The target is a DUF424 domain-containing protein from Parvarchaeum, possibly a single domain of it. The site consists of strands, loops and a short helical stretch, mixing hydrophobic and polar side chains.

Target sequence: MAFSMKIHNKGESNEIIAVCDSALLGKTLNDDEKEIEFLVSPDFYGNETLEWDEIKIALIRGSNINIIGNDVVELASKEGIINQNNTIDINGIKHAQVYVI

Starting binder, a nanobody: QVQLQESGGGLVQAGGSLRLSCAASGNTYFILIMGWYRQAPGKERELVAGINNNGNTKYADSVKGRFTISRDNAKNTVYLQMNSLKPEDTAVYYCAVKAPDPRNPWSYKDYWGQGTQVTVSS

Co-folded model of the target and the binder:
């Protein structure tokens, strides 16, 4: 399994760690029922091929998190990083966000 | 587009209690934070309490121990239980939510209710 990651506003209070399954890069996910059109943009998610161990270290920093893909969401859920309350399904693809309060 | 409807405000004696509710409707598929702000005449709007989609909460120091925020994700509704009310709690209370733009997931929008008046008489 391969992932892409980009860290936005690194070191700032509004830091966002964006991760996707690499296979989703450049795809647009559509869910007509939820009225969602979601581009998995390399501008936001990066354009990398990374392993979970590198991704996990970043995701446990306690920053804002934006992840898309069934593999990354499953792995993050197993680590307790996210749960069902911060996860949504976009036409069969799981997406999760955590916004730090 | 998210619409917010507050309820539960009113007039109450000092030491009394009120429970505010705010229901979100419209495009509510992913709400990150729900919260309550208040504004007294001639004062800046201030955060009272917030709750994120992990259940983590934040309170203004002036309300800690007296107010409790809670959230029902299935109903997209946030509640504020206000106990031991004081005259200085008199304000218009606004419900607010923060949600991502569906087409730009790093862009967030804040949505506001119309407000509900809370008046605490001595």
């Amino acid at each position: 399994m391969a992932f892409s990651m980009k860290i936005h506003n690194k070191g700032e209070s509004n830091e966002i760690i964006a991760v996707c399954d690499s296979a989703l890069l450049g795809k647009t996910l559509n869910d007509d029922e939820k009225e969602i059109e979601f581009l998995v943009s390399p501008d936001f998610y990066g354009n990398e091929t990374l392993e979970w161990d590198e991704i996990k270290i970043a995701l446990i920093r306690g920053s804002n998190i934006n992840i898309i893909g069934n593999d990354v969401v499953e792995l993050a859920s197993k680590e307790g990083i996210i749960n069902q309350n911060n996860t949504i399904d976009i036409n069969g693809i799981k997406h999760a966000q955590v916004y730090v309060i | 587009q998210v619409q917010l409807q507050e309820s539960g405000g009113g007039l109450v004696q000092a030491g009394g209690s009120l429970r505010l509710s705010c229901a979100a409707s419209g495009n509510t598929y992913f709400i990150l934070i729900m919260g309550w702000y208040r504004q007294a005449p001639g004062k800046e709007r201030e955060l009272v309490a917030g709750i994120n989609n992990n259940g983590n909460t934040k309170y203004a120091d002036s309300v800690k121990g007296r107010f409790t925020i809670s959230r029902d994700n299935a109903k997209n509704t946030v509640y504020l239980q206000m106990n031991s009310l004081k005259p200085e709690d008199t304000a218009v209370y606004y419900c607010a939510v923060k949600a991502p733009d569906p087409r730009n997931p790093w862009s967030y929008k804040d949505y506001w209710g119309q407000g509900t008046q809370v008046t605490v008489s001595s």

Numbering runs sequentially along each chain, without an antibody scheme. All structures here are models, and every effect on binding is predicted by an interface score, never measured. Each mutant is built on and compared with the incumbent, the best design so far.

What happens with Asn52Arg in CDR2, where the asparagine hydrogen-bonds to the backbone of target Tyr99 and rests against Ile101? The mutant is far inferior by the score. No reliable pose emerges, so the cause is uncertain, but a long, charged side chain probably cannot replace a short amide so near the target's backbone.

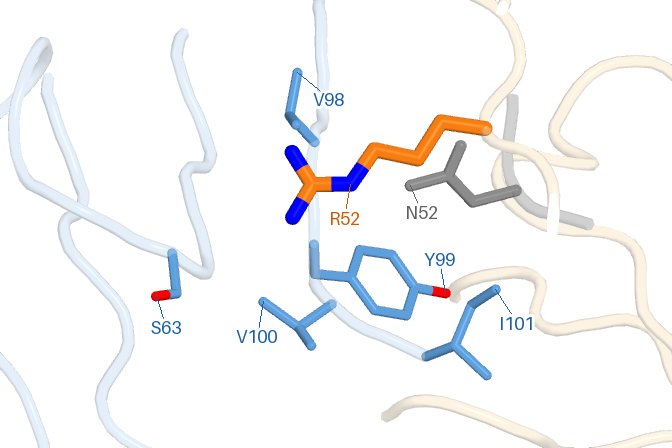
Asn52Arg near target Tyr99 and Ile101, with the old side chain gray, the new one orange and target residues blue. Throughout, dashed lines are the polar contacts of just the one model drawn; the description keeps to bonds found in a majority of the models.

How does Trp106Leu fare, replacing a CDR3 ring that lies against target Phe44? It is superior by the score and becomes the incumbent. Leucine keeps Phe44 and adds target His8, suggesting that a smaller, branched hydrophobe fits between them better. Binder Phe30 also shifts, gaining target Ile36 while leaving Asn86, Ala96 and Gln97.

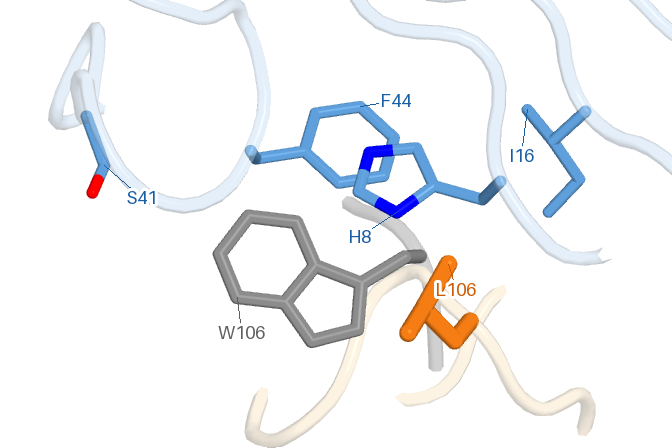
Trp106Leu beside target His8 and Phe44.

What about Gly50Ala/Pro105Ser, where the glycine grazes target Ile101 and the proline presses on Phe44? By the score, this pair is inferior. Alanine makes fuller contact with Ile101, but serine hardly reaches Phe44. Losing proline's nonpolar ring and rigidity may outweigh the gain, though the edits are not separated.

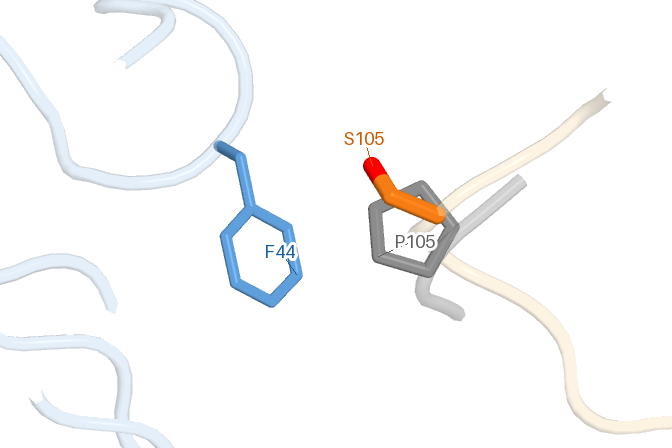
Pro105Ser next to target Phe44.

Where does Phe30His/Tyr108Phe land, given that Phe30 in CDR1 touches target Ile36, Ile88 and His95, and Tyr108 in CDR3 touches Tyr99? The score rates it far inferior. Binder Phe108 keeps Tyr99 and adds Ile16, whereas His30 retains only Ile88. A polar ring in that largely hydrophobic patch is the likelier culprit.

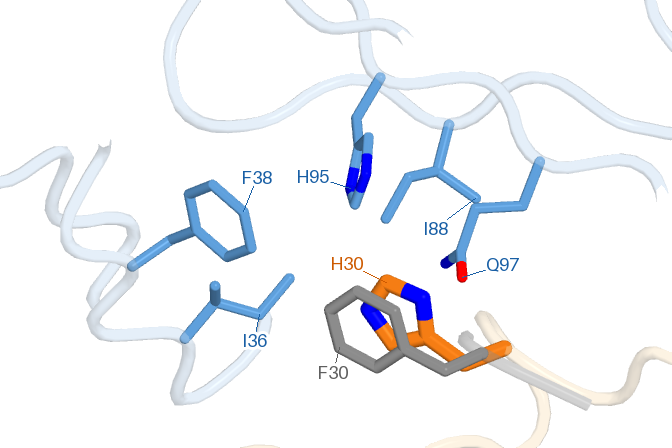
Phe30His among target Ile36, Ile88 and His95.

What comes of Leu32Thr/Leu106Tyr, when Leu32 sits against target Gln97 and Tyr99, and Leu106 against His8 and Phe44? The result is far inferior by the score. Threonine keeps both partners. Tyrosine trades His8 for Ser41 and a hydrogen bond to the Leu39 backbone, while binder Pro105 loses Phe44. The larger ring may displace CDR3, although threonine's reduced hydrophobicity could also matter.

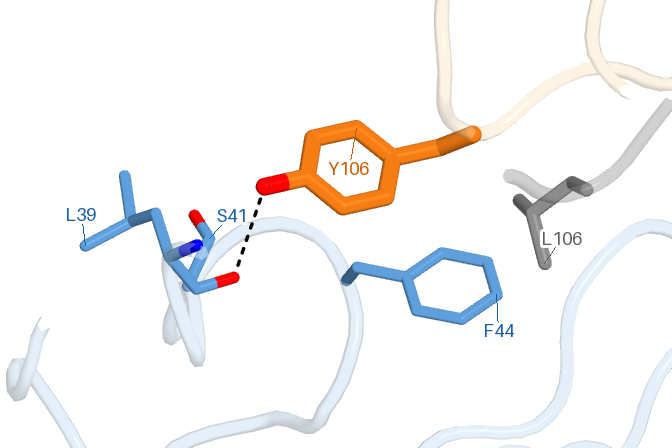
Leu106Tyr near target Leu39, Ser41 and Phe44, with the old binder laid onto the new pose.

How does Asn52Asp do, putting an acid in place of the amide bonded to target Tyr99's backbone? Despite the similar shape, it is far inferior by the score. Contact with target Ile101 survives, but the hydrogen bond disappears. Aspartate's side chain normally cannot donate one, so asparagine probably serves as a donor here.

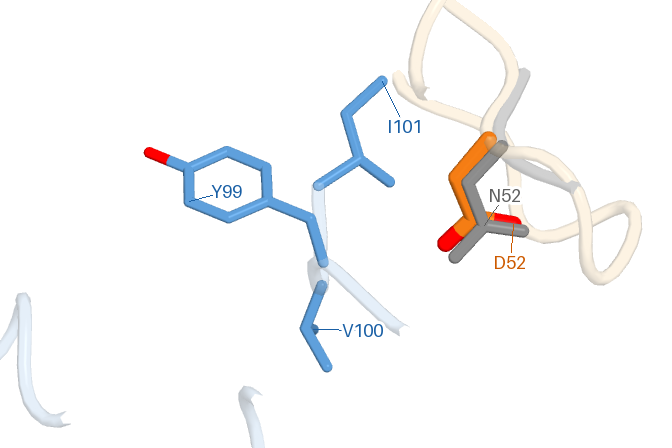
Asn52Asp beside target Tyr99 and Ile101.

What is the effect of Tyr29Phe/Leu106Phe, with Tyr29 lying on target Lys34 and Ile88, and Leu106 on His8 and Phe44? This mutant scores as far inferior. Binder Phe29 loses Ile88, Phe106 keeps both partners, and Asn54 loses its hydrogen bond to target Asn83. Another ring at 106 may fit poorly, but either edit could be responsible.

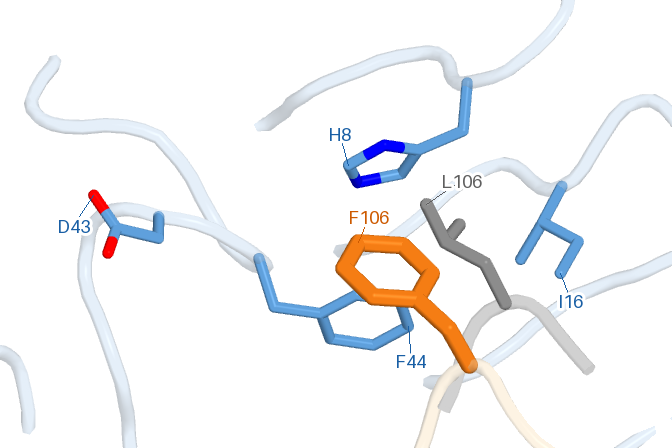
Leu106Phe near target His8 and Phe44.

And Asn56Trp, at a CDR2 position that only brushes target Ile101? It is inferior by the score. Tryptophan gets no better hold on Ile101, and binder Asn54's bond to target Asn83 goes. The bulk seems to disturb the loop without burying useful surface.

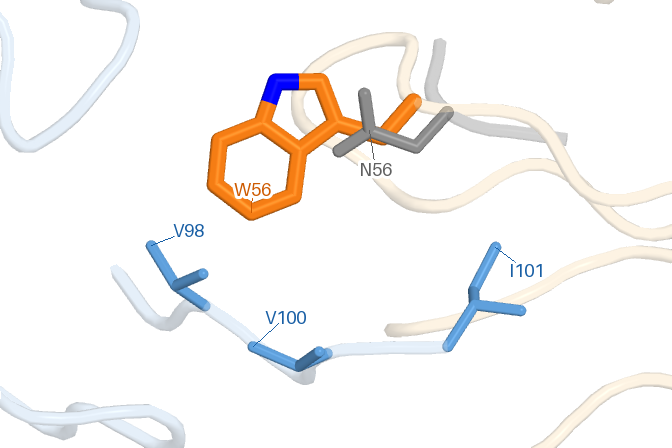
Asn56Trp near target Ile101.

How does Lys98Glu/Leu106Met compare, where the lysine leans on target Tyr99 and the leucine on His8 and Phe44? The score finds it inferior. Methionine keeps its predecessor's contacts and adds Ile16, but glutamate scarcely meets Tyr99. Lysine's long, positively charged chain may suit that aromatic ring better, though methionine could share the blame.

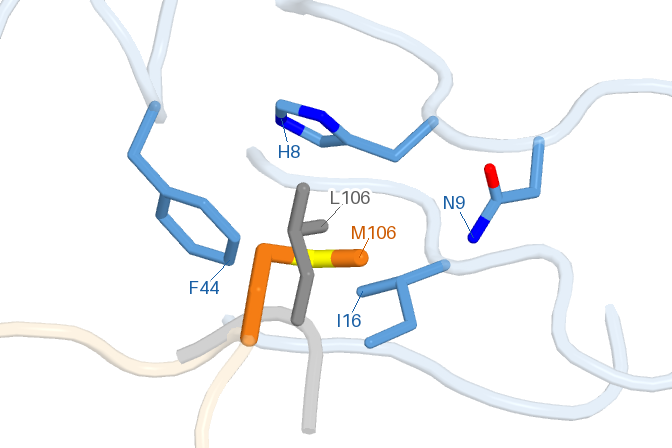
Leu106Met among target His8, Ile16 and Phe44.

What follows from Gly50Arg/Pro105Arg, replacing a faint contact with target Ile101 and a firmer one with Phe44? The pair is inferior by the score. Binder Arg50 lies against Ile101, while Arg105 touches Phe38 and Phe44 and hydrogen-bonds to the Leu39 backbone. These added contacts do not explain the decline; burying charge beside hydrophobic residues might.

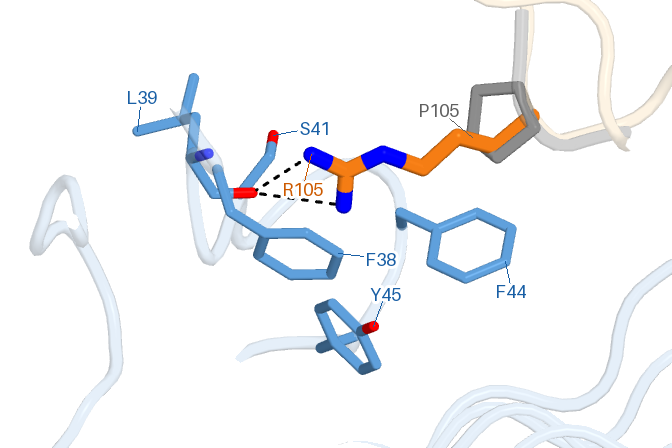
Pro105Arg beside target Phe38, Leu39 and Phe44.

What of Ile51Trp/Asn52Phe, where the isoleucine skims target Ile101 and the asparagine holds Tyr99's backbone and touches Ile101? By the score, it is far inferior. Neither ring engages the target firmly. Binder Asn54 also loses its bonds to target Asn83 and Asn86, and Lys58 leaves Ile101, as if the bulk pries CDR2 away.

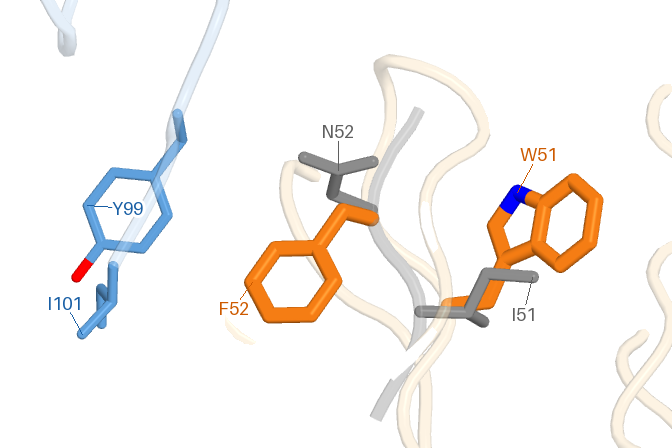
Ile51Trp/Asn52Phe near target Tyr99 and Ile101.

How does Tyr29Gln/Asn53Gln turn out, with Tyr29 against target Lys34 and Ile88, and Asn53 against Asn86? It comes out inferior by the score. Binder Gln53 adds hydrogen bonds to Asn86 and the Gln97 backbone, but Gln29 exchanges both partners for Ile36, and Asn54 loses target Asn83. The new bonds may not repay the lost aromatic packing.

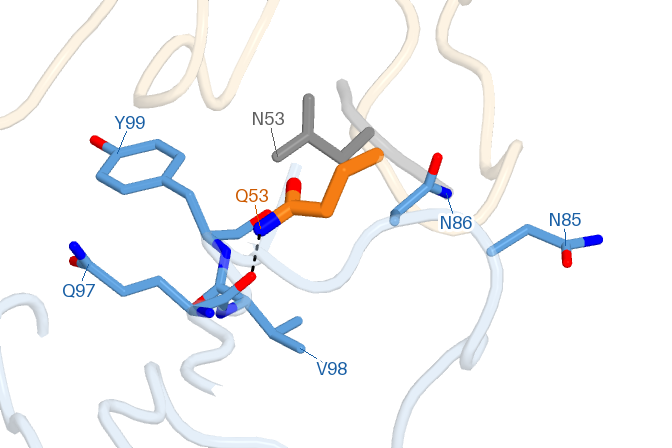
Asn53Gln near target Asn86 and Gln97.

What does Leu32Phe do at the CDR1 contact with target Gln97 and Tyr99? This single edit is far inferior by the score. Phenylalanine keeps only Tyr99, suggesting that the space is wrongly shaped for a broad, rigid ring.

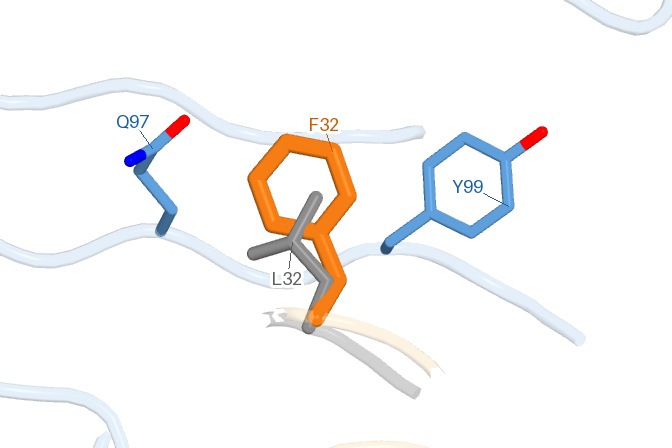
Leu32Phe beside target Gln97 and Tyr99.

What happens when Lys98Trp replaces the lysine resting on target Tyr99? The score judges it inferior. Tryptophan still touches Tyr99, but binder Leu32 and Tyr108 no longer do, and Asn52 loses target Ile101. The large ring apparently crowds out its neighbours.

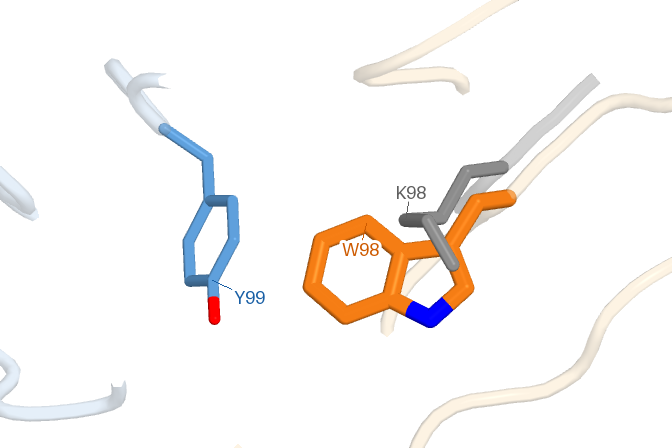
Lys98Trp against target Tyr99.

Where does Pro100Trp/Tyr108Thr stand, given that the proline hardly meets target Gln97 and the tyrosine lies on Tyr99? Superior by the score, it takes over as incumbent. Tryptophan reaches target Phe38, Asn66, His95 and Gln97, while threonine nearly lets go of Tyr99. Binder Pro102 gains target Phe38, though Asn54 loses Asn83. Filling unused space plausibly helps, but neither edit is tested alone.

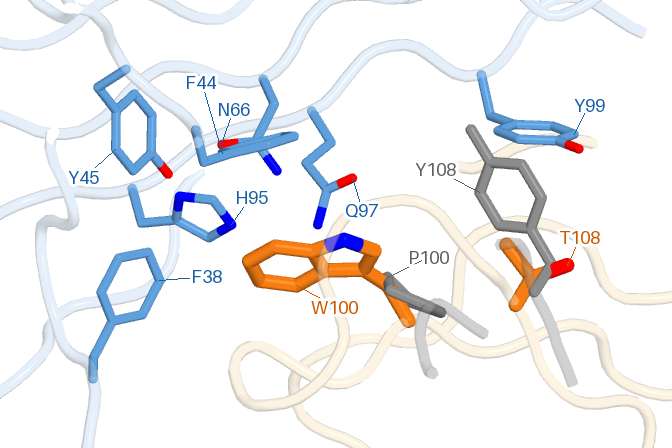
Pro100Trp/Tyr108Thr with target Phe38, Asn66, His95, Gln97 and Tyr99.

What about Asp101Asn, at a CDR3 position with no lasting target contact? The mutant is about level by the score, and the incumbent stays. Asparagine finds no partner either, so this charge seems unimportant. Binder Asn53 loses its bond to the target's Gln97 backbone at little apparent cost.

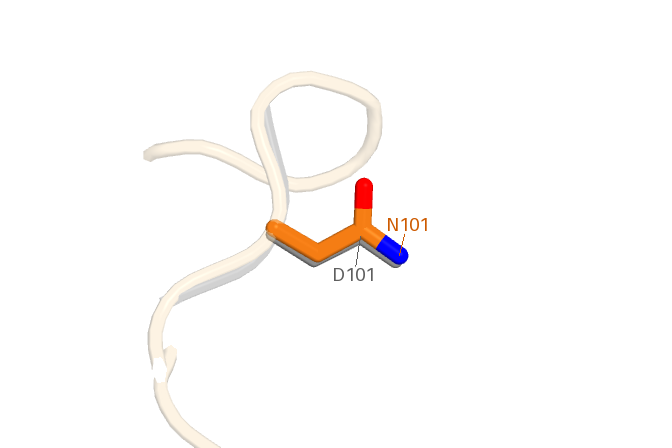
Asp101Asn, with no target residue close enough to draw.

How does Leu32Ile/Pro102Ile fare, with the leucine on target Gln97 and Tyr99, and the proline on Phe38? It is superior by the score, and both edits are kept. The isoleucines retain those partners. Binder Trp100 gains target Phe44, and Asn54 swaps its bond to Asn86 for one to the Ile81 backbone. Subtly improved hydrophobic fit may be responsible, from either edit or both.

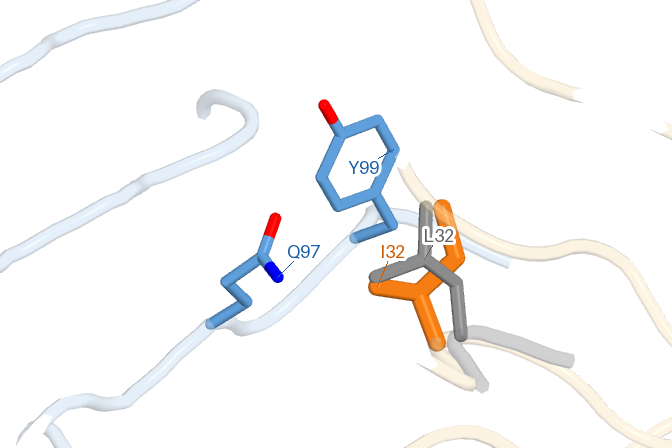
Leu32Ile beside target Gln97 and Tyr99.

And Pro105Trp, where the proline sits on target Phe44? The score places it far inferior. Tryptophan touches the same residue, so contacts offer no explanation. Proline's compact ring may be needed to shape CDR3.

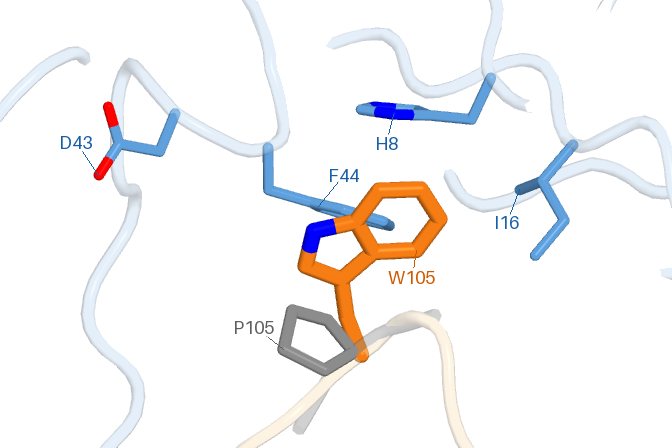
Pro105Trp near target Phe44.

The best design overall carries Leu32Ile/Pro100Trp/Pro102Ile/Trp106Leu/Tyr108Thr. It is far superior to the start by the score, and its interface is confidently predicted.

Final sequence: QVQLQESGGGLVQAGGSLRLSCAASGNTYFIIIMGWYRQAPGKERELVAGINNNGNTKYADSVKGRFTISRDNAKNTVYLQMNSLKPEDTAVYYCAVKAWDIRNPLSTKDYWGQGTQVTVSS

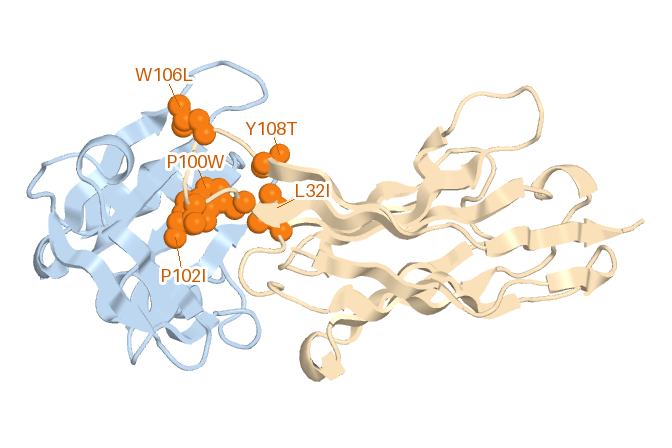
The final complex, with the target pale blue, the binder pale orange and side chains that differ from the start as orange spheres.

The predictions favor a binder that covers the target's aromatic patch at Phe38 and Phe44 with fitted hydrophobes: tryptophan at 100, isoleucine at 102, proline at 105 and leucine at 106. In CDR1, they favor aromatic Tyr29 and Phe30 around target Ile36, and a branched aliphatic residue at 32 against Gln97 and Tyr99. CDR2 supplies short amides that hydrogen-bond to the target's backbone, above all Asn52 to Tyr99. Preferences drawn from paired edits are less certain.

The predictions argue against replacing binder Asn52, and against large rings at binder positions 32, 56, 98, 105 and probably 106. Bulk appears useful only where there is room for it, and extra contacts alone do not ensure stronger predicted binding.